Designing a minibinder for an SH3 domain-containing protein

The target is an SH3 domain-containing protein from Notoacmeibacter sp.: MIRLAATGVLAAALSASLMPLARAGEDVTCLRVVHVAAGDALNLRLDPDADARVVDRMAPGRHGLIRKMDVCTPQGIKASRQWCRVSHMEGGRIRIGWVKRHFIAPVPCPAAARG

The starting binder is: MTKEEALEIIARILREGRYTPVNEPVEITLREAEAVRIIYENPELYEELSEEEKKVHDEYVKLLRKIGLLSGFKSQ

Predicted complex (target, then binder):
């Protein structure tokens, strides 16, 4: 939680004060692959289009860390039809691209991913 | 990673043509991310960059902020 105090380094033990400060790591959402068969993988694509070039593959239960980068688009349509820009960190590399929102679900980020 | 290694990594990215101001990189290595962070945290290193290297660095800072690997606004 970000404080308005002059120094935010150590605001004492102010537990459970208020948590809607989305500007800090609160906007970083970790994701897991869903609705993909265990022998298959979710394609990470260069553009938000099912025919776009595949730049990475993310197997359910065996992928690296996936993070959402922005709100999914286009807004105002059925959520399952939206595309989300994500990053996938695995093997010392981070790849960025697009996936259909239908195939991802939020999960708590692992402690190593929290800043 | 040393400060000299961080400066060399930015120079390499520019030399290799992997990123331009009109494109976003689709891949970054963790070593490259570390180099950007070191320069971001050490303004004297930023001043050692050429003008073109500064442009590369600035775009990678924006990218790392979007993916959560670099904190947002730094104080003065």
């Amino acid at each position: 939680m970000i404080r308005l105090a002059a120094t935010g380094v150590l605001a004492a033990a102010l537990s459970a004060s208020l948590m809607p400060l989305a500007r800090a790591g609160e906007d970083v959402t970790c994701l897991r692959v869903v609705h993909v068969a265990a022998g298959d993988a979710l394609n990470l694509r260069l553009d938000p289009d099912a025919d776009a070039r595949v730049v990475d593959r993310m197997a359910p239960g065996r992928h690296g860390l996936i993070r959402k980068m922005d709100v999914c688009t286009p807004q105002g349509i059925k959520a399952s039809r939206q595309w989300c820009r994500v990053s996938h960190m695995e093997g010392g590399r981070i790849r960025i691209g697009w996936v259909k929102r239908h195939f991802i679900a939020p999960v708590p980020c692992p402690a190593a991913a929290r800043g | 990673m040393t400060k000299e290694e961080a400066l060399e990594i930015i120079a390499r990215i520019l030399r290799e043509g992997r990123y331009t101001p009109v494109n976003e990189p689709v891949e970054i290595t963790l070593r490259e991310a570390e180099a950007v962070r070191i320069i971001y945290e050490n303004p004297e290193l930023y001043e050692e960059l050429s003008e073109e290297e500064k442009k590369v660095h600035d775009e990678y800072v924006k990218l790392l902020r979007k993916i959560g690997l670099l904190s947002g606004f730094k104080s003065q």

All structures and outcomes here come from computer prediction, not from experiment.

Problem. The binder takes methionine in place of Val26, aspartate in place of Glu27, methionine in place of Leu30 and lysine in place of Ile67. How would you characterise the impact on the bound state?

Solution. It is predicted to be greatly destabilised, with no reliable pose. Originally, binder Val26 and Leu30 form backbone hydrogen bonds with target Ile96 and Gly92, while binder Glu27 pairs with target Arg93 and Arg95. Binder Ile67 rests on target Met69, Ser87 and Ile94, a largely nonpolar patch that probably suits lysine poorly, though any of the four mutations could contribute.

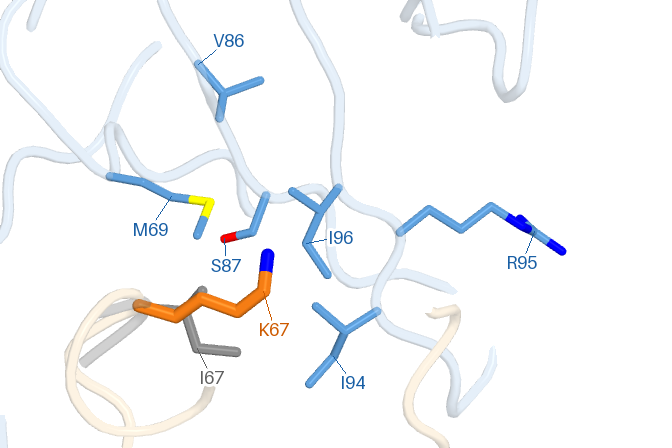
Lysine in place of Ile67, overlaid on the earlier pose near target Met69, Ser87 and Ile94, with the old side chain gray, the new orange and the target blue. Each close-up shows one of several predicted models, with close polar atoms joined by dashes; some don't hold up in repeat predictions, and the text doesn't count them.

Problem. What do proline in place of Glu24, lysine in place of Val26, alanine in place of Ile28 and phenylalanine in place of Leu30 do to affinity?

Solution. They sharply lower predicted affinity, leaving the pose uncertain. Proline cannot keep binder Glu24's salt bridge with target Arg85, and alanine offers less surface than binder Ile28 lays against target Ile94. Their separate costs are unknown.

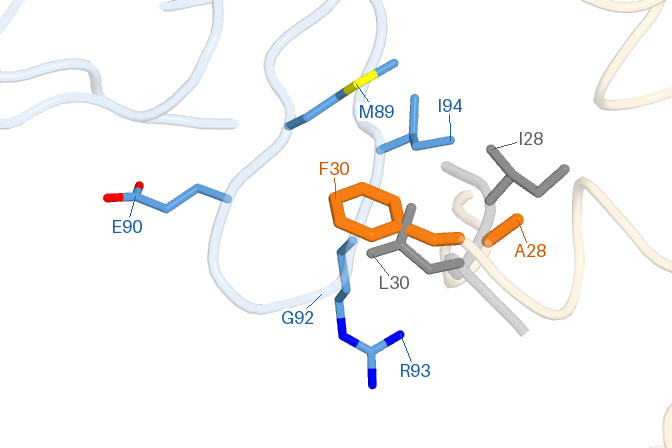
Phenylalanine in place of Leu30 and alanine in place of Ile28, near target Met89, Gly92 and Ile94.

Problem. True or false: lysine in place of Glu27 with threonine in place of Ile67 would favor binding.

Solution. False; modelled binding suffers badly, and no dependable pose emerges. Lysine would bring positive charge to two target arginines, and threonine is smaller and more polar than the isoleucine covering target Met69 and Ile94. Either could be responsible.

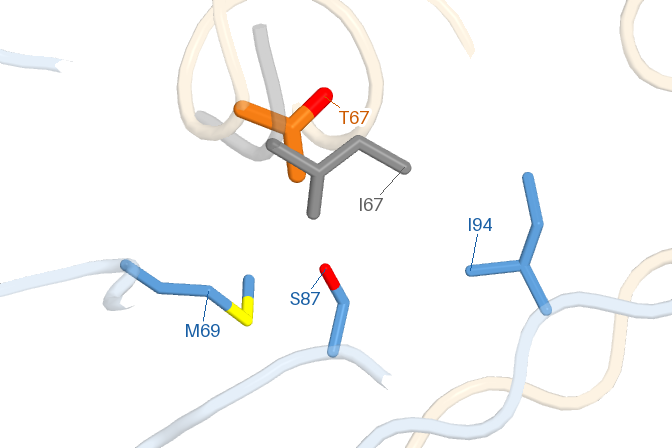
Threonine in place of Ile67, overlaid on the earlier pose beside target Met69, Ser87 and Ile94.

Problem. How does the bound state respond to aspartate in place of Glu27, isoleucine in place of Leu30, glutamate in place of Leu63 and tyrosine in place of Ile67?

Solution. It is predicted to be much less stable, again without a trustworthy pose. Binder Leu63, in the fourth helix, lies against target Ile96. A charge there, or a bulky ring at binder position 67, plausibly disrupts the nonpolar fit.

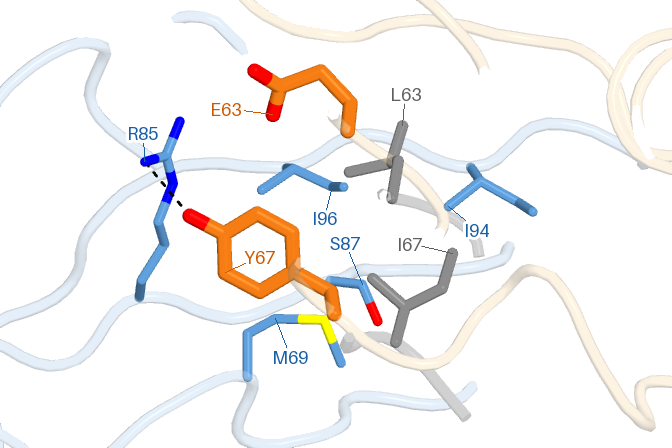
Tyrosine in place of Ile67 and glutamate in place of Leu63, near target Met69, Ile94 and Ile96.

Problem. Tell me what isoleucine in place of Val26 does to affinity.

Solution. It raises predicted affinity. This binder loop residue keeps its backbone hydrogen bond with target Ile96 and now also reaches target Leu46. The extra carbon probably fills the nonpolar space better. This becomes the best design so far.

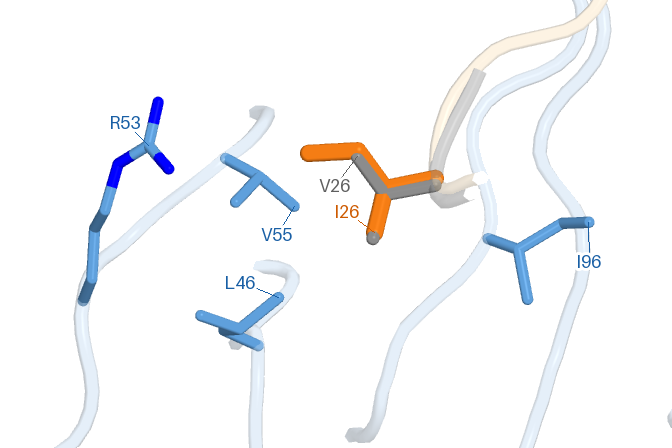
Isoleucine in place of Val26, among target Leu46, Val55 and Ile96.

Problem. True or false: alanine in place of Val61 with isoleucine in place of Leu63 would favor binding.

Solution. True, by prediction, and both are kept. Binder position 61 has no lasting target contact with either residue, and position 63 meets target Ile96 with both. The contacts leave the gain unexplained.

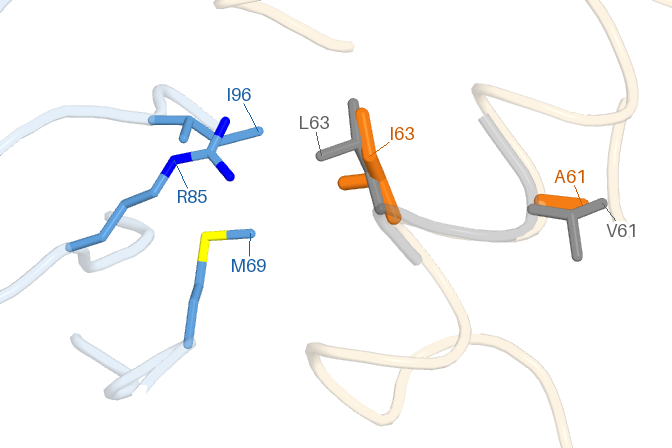
Isoleucine in place of Leu63 and alanine in place of Val61, with target Met69, Arg85 and Ile96.

Problem. How would you characterise the impact of leucine in place of Ile28?

Solution. The modelled complex is destabilised. The backbone hydrogen bond with target Ile94 survives, leucine adds packing there, and binder Thr29 now meets target Arg93, so lost contacts are no explanation. Position 28 lies in the binder's strand, where isoleucine's branching near the backbone may be preferable.

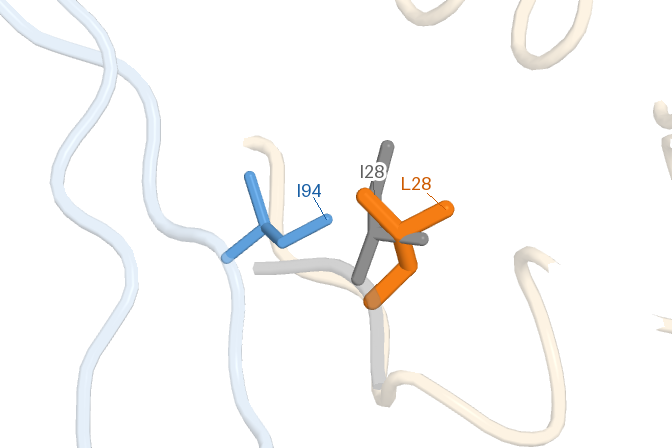
Leucine in place of Ile28 beside target Ile94, with the earlier binder overlaid on the new pose.

Problem. What do valine in place of Ile26 and histidine in place of Leu64 do to affinity?

Solution. Predicted affinity falls steeply. Binder position 26 keeps its backbone bond but loses target Leu46, and histidine gives up binder Leu64's light touch on target Ile94. This round alone cannot divide the blame.

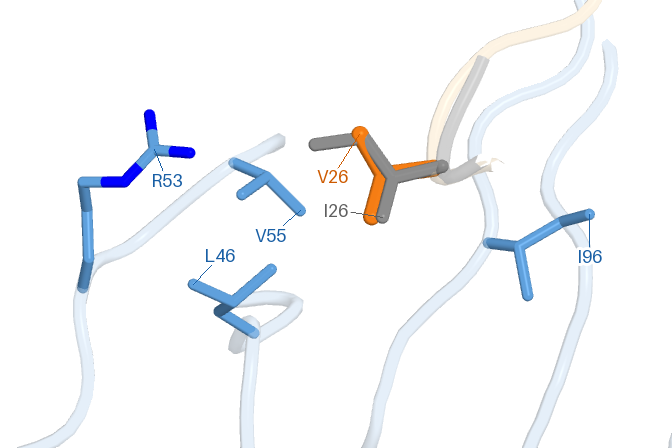
Valine in place of Ile26, near target Leu46, Val55 and Ile96.

Problem. True or false: aspartate in place of Glu24 with glycine in place of Pro25 would favor binding.

Solution. False; they are expected to disfavor it. The salt bridge to target Arg85 disappears, and both new residues merely graze target Leu46, which binder Ile26 no longer packs against. A shorter acid beside a flexible glycine may let the loop wander.

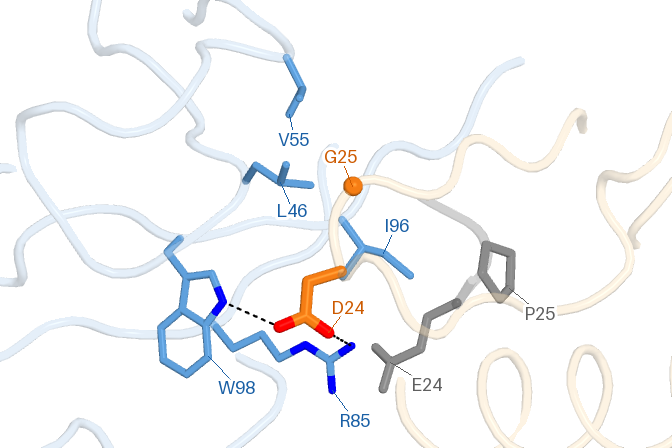
Aspartate in place of Glu24 and glycine in place of Pro25 near target Leu46, Val55 and Arg85, with the earlier binder overlaid.

Problem. What happens to the bound state with isoleucine in place of Glu27, tyrosine in place of Leu64, leucine in place of Ile67 and tryptophan in place of Leu69?

Solution. It is severely destabilised in the prediction, with no convincing pose. Isoleucine cannot form salt bridges with target Arg93 and Arg95. Large rings also replace two binder leucines that only brushed target Ile94, so crowding is another possibility.

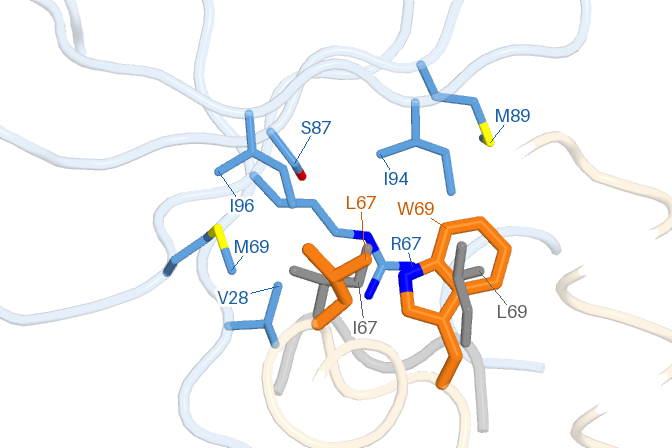
Leucine in place of Ile67 and tryptophan in place of Leu69, near target Arg67, Met69 and Ile94.

Problem. Tell me what valine in place of Ile26 does to affinity by itself.

Solution. It lowers predicted affinity, although valine here retains both the backbone bond and the contact with target Leu46. Isoleucine may simply fit more fully. The steeper fall in the round that included binder His64 suggests the histidine carried its own cost.

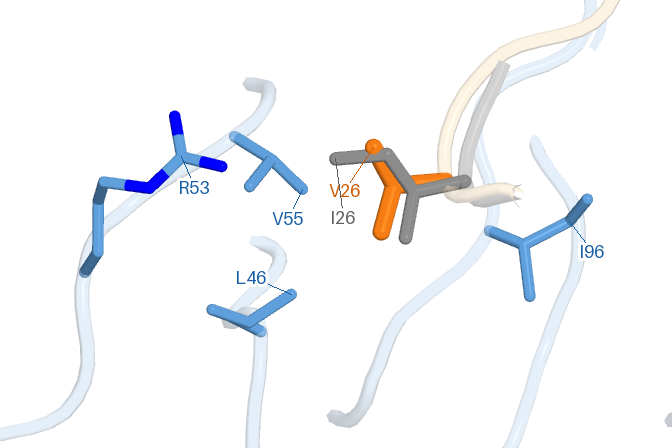
Valine in place of Ile26, with target Leu46, Val55 and Ile96.

Problem. True or false: aspartate in place of Glu24, aspartate in place of Glu27, valine in place of Ile28 and alanine in place of Leu69 would favor binding.

Solution. False; computed binding weakens. The salt bridges to target Arg85, Arg93 and Arg95 persist, as does the backbone bond to target Ile94, though binder position 69 stops brushing that residue. All four side chains shrink, perhaps loosening the fit.

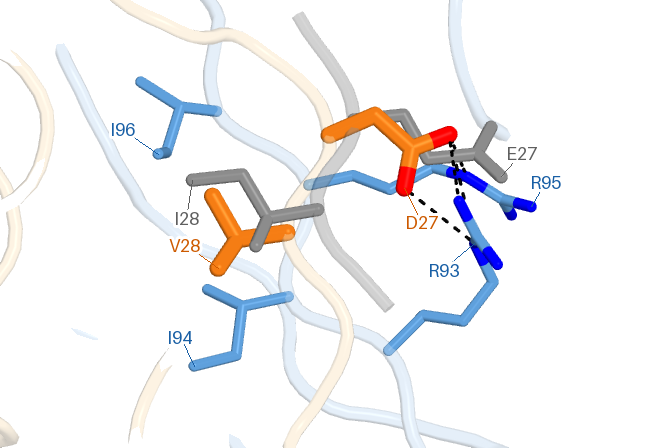
Aspartate in place of Glu27 and valine in place of Ile28, along target Arg93, Ile94, Arg95 and Ile96.

Problem. How is the bound state affected by glutamate in place of Asn23, isoleucine in place of Pro25, valine in place of Leu30 and valine in place of Leu70?

Solution. It is predicted to be stabilised, and all four carry forward. Binder Val30, in the second helix, still holds target Met89 and Gly92, and binder Ile25 adds a faint contact with target Arg85. Binder positions 23 and 70 make no steady contact. Yet binder positions 30 and 67 lose packing on target Ile94, and position 26 loses target Leu46, so the contacts hardly explain the gain.

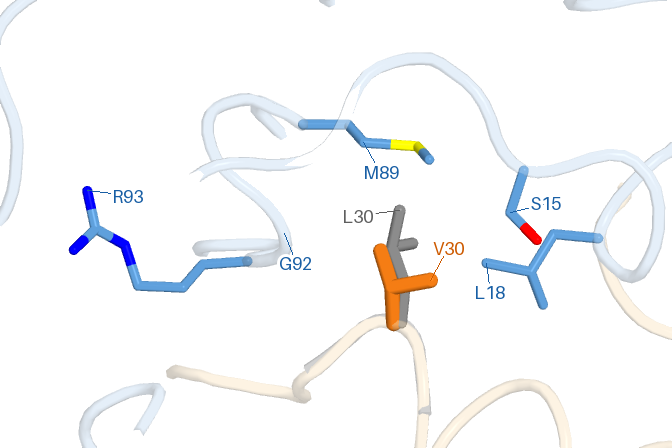
Valine in place of Leu30 near target Met89 and Gly92, with the earlier binder overlaid.

Problem. What do serine in place of Thr20 and glutamate in place of Lys55 do to affinity?

Solution. They raise predicted affinity and join the best design so far. Neither position steadily touches the target, and binder Glu27 loses packing on target Arg95 while keeping its salt bridges. Added negative charge might suit this arginine-rich surface, but that is conjecture.

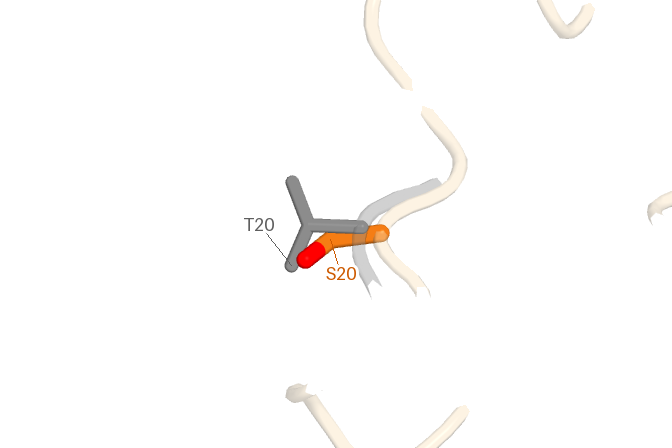
Serine in place of Thr20, with no target residue near enough to draw.

Problem. True or false: aspartate in place of Glu24, proline in place of Ile25, methionine in place of Glu27 and arginine in place of Lys66 would favor binding.

Solution. False; the prediction worsens. Methionine lies against target Arg93 and Arg95 without pairing with their charges. Binder Lys66 packed on target Met69 and bridged to target Asp70, whereas arginine only skims them. Binder Ile63 also leaves target Ile96. These losses probably outweigh binder Ile26 regaining target Leu46.

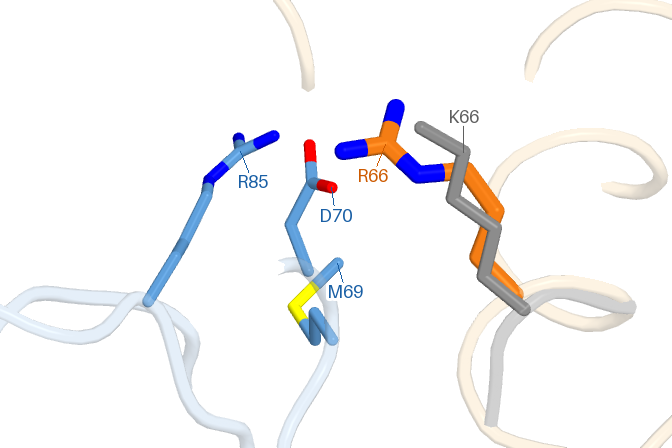
Arginine in place of Lys66 near target Met69, Asp70 and Arg85, with the earlier binder overlaid.

Problem. How would you characterise the impact of phenylalanine in place of Ile28?

Solution. The computed bound state is destabilised. The backbone bond remains, but this position's packing moves from target Ile96 to Ile94. Despite new packing by binder Glu27 and Val30, binder Ile63 loses target Ile96 and binder Lys66 loses its salt bridge. The ring may displace the fourth helix; like leucine, it also lacks isoleucine's branching near the backbone.

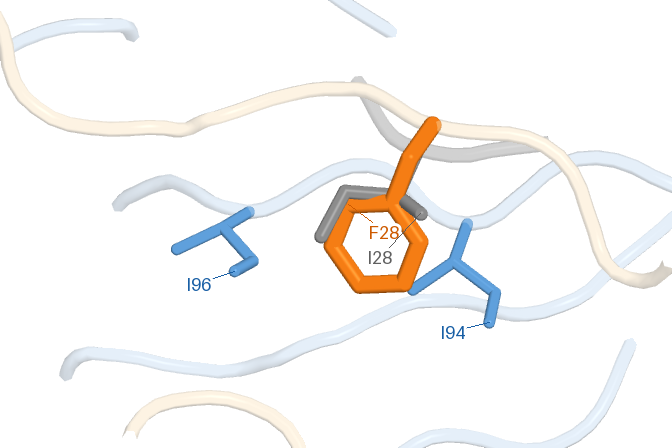
Phenylalanine in place of Ile28, beside target Ile94 and Ile96.

Problem. Tell me what glutamine in place of Glu48 does to affinity.

Solution. It leaves predicted affinity about the same and is not kept. Neither residue, in the binder's third helix, stays in contact with the target. Evidently not every distant charge matters.

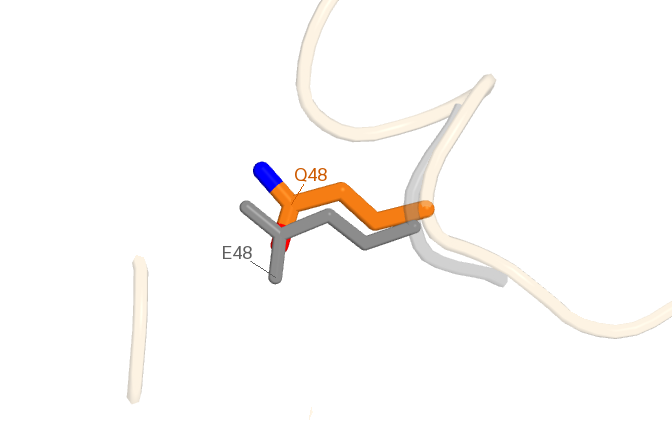
Glutamine in place of Glu48, with no target residue within drawing range.

Problem. True or false: proline in place of Ile25 with valine in place of Ala61 would favor binding.

Solution. False; these reversions weaken modelled binding. Binder position 25 stops brushing target Arg85, and position 61 remains out of contact. Binder Ile26 and Glu27 gain packing, but Ile63 again loses target Ile96, hinting that this contact matters.

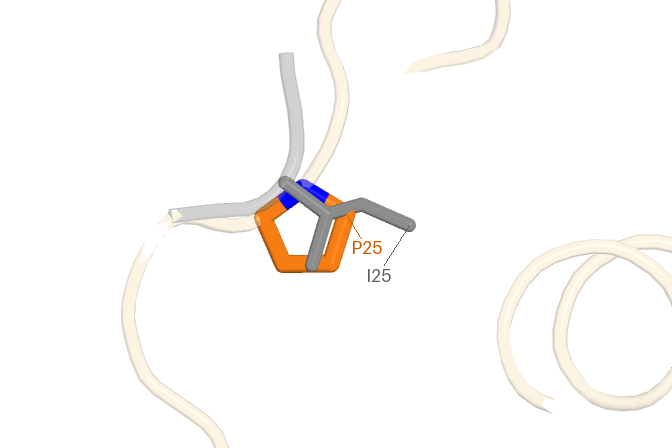
Proline in place of Ile25, with the earlier binder overlaid and no target residue close enough to draw.

Problem. How does the bound state respond to asparagine in place of Glu24 and leucine in place of Gly68?

Solution. It is predicted to be destabilised, and the pose shifts. Neutral asparagine forfeits the salt bridge with target Arg85, leucine grazes target Arg67 where glycine grazed target Val28, and binder Val30 leaves target Met89. Either lost charge or added bulk in the loop could be responsible.

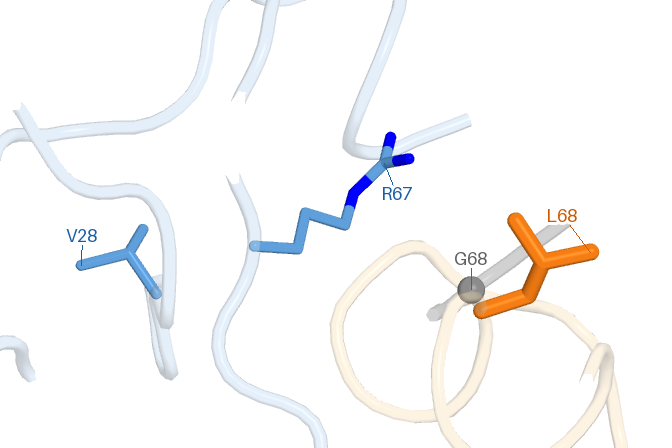
Leucine in place of Gly68, near target Val28 and Arg67.

The best design overall is the one completed by serine in place of Thr20 and glutamate in place of Lys55. Its interface is confidently modelled, and it is predicted to bind far better than the start: MTKEEALEIIARILREGRYSPVEEIIEITVREAEAVRIIYENPELYEELSEEEKEVHDEYAKILRKIGLVSGFKSQ

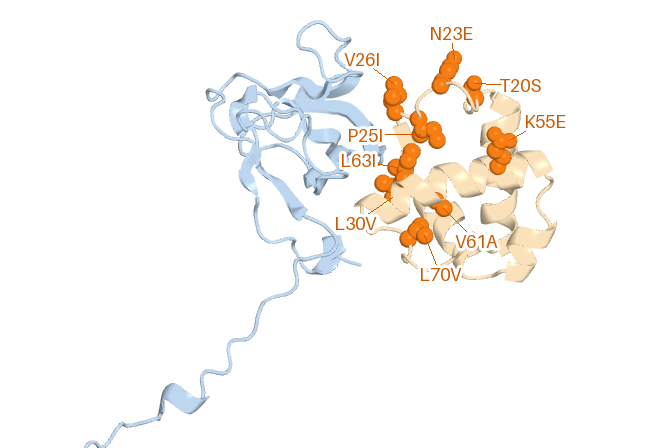
The final complex, with the target pale blue, the binder pale orange and side chains that differ from the start as orange spheres.

What, then, does this target want? The predictions favor backbone hydrogen bonds from binder positions 26, 28 and 30 to target Ile96, Ile94 and Gly92. They favor isoleucine at binder positions 26 and 28, against target Val55 and Ile96, and a compact nonpolar residue at 30, against target Met89. In the fourth helix, binder Ile63 covers target Ile96, and binder Ile67 packs on target Met69 and Ser87 while its backbone bonds to target Arg67. Around these, binder Glu24 and Glu27 pair with the target's arginines, and binder Lys66 with target Asp70.

The predictions disfavor valine at binder position 26 and leucine or phenylalanine at 28. Mutations tested only in combination also caution against shortening or neutralising those two glutamates, or putting polar or bulky residues at binder positions 63, 64 and 67.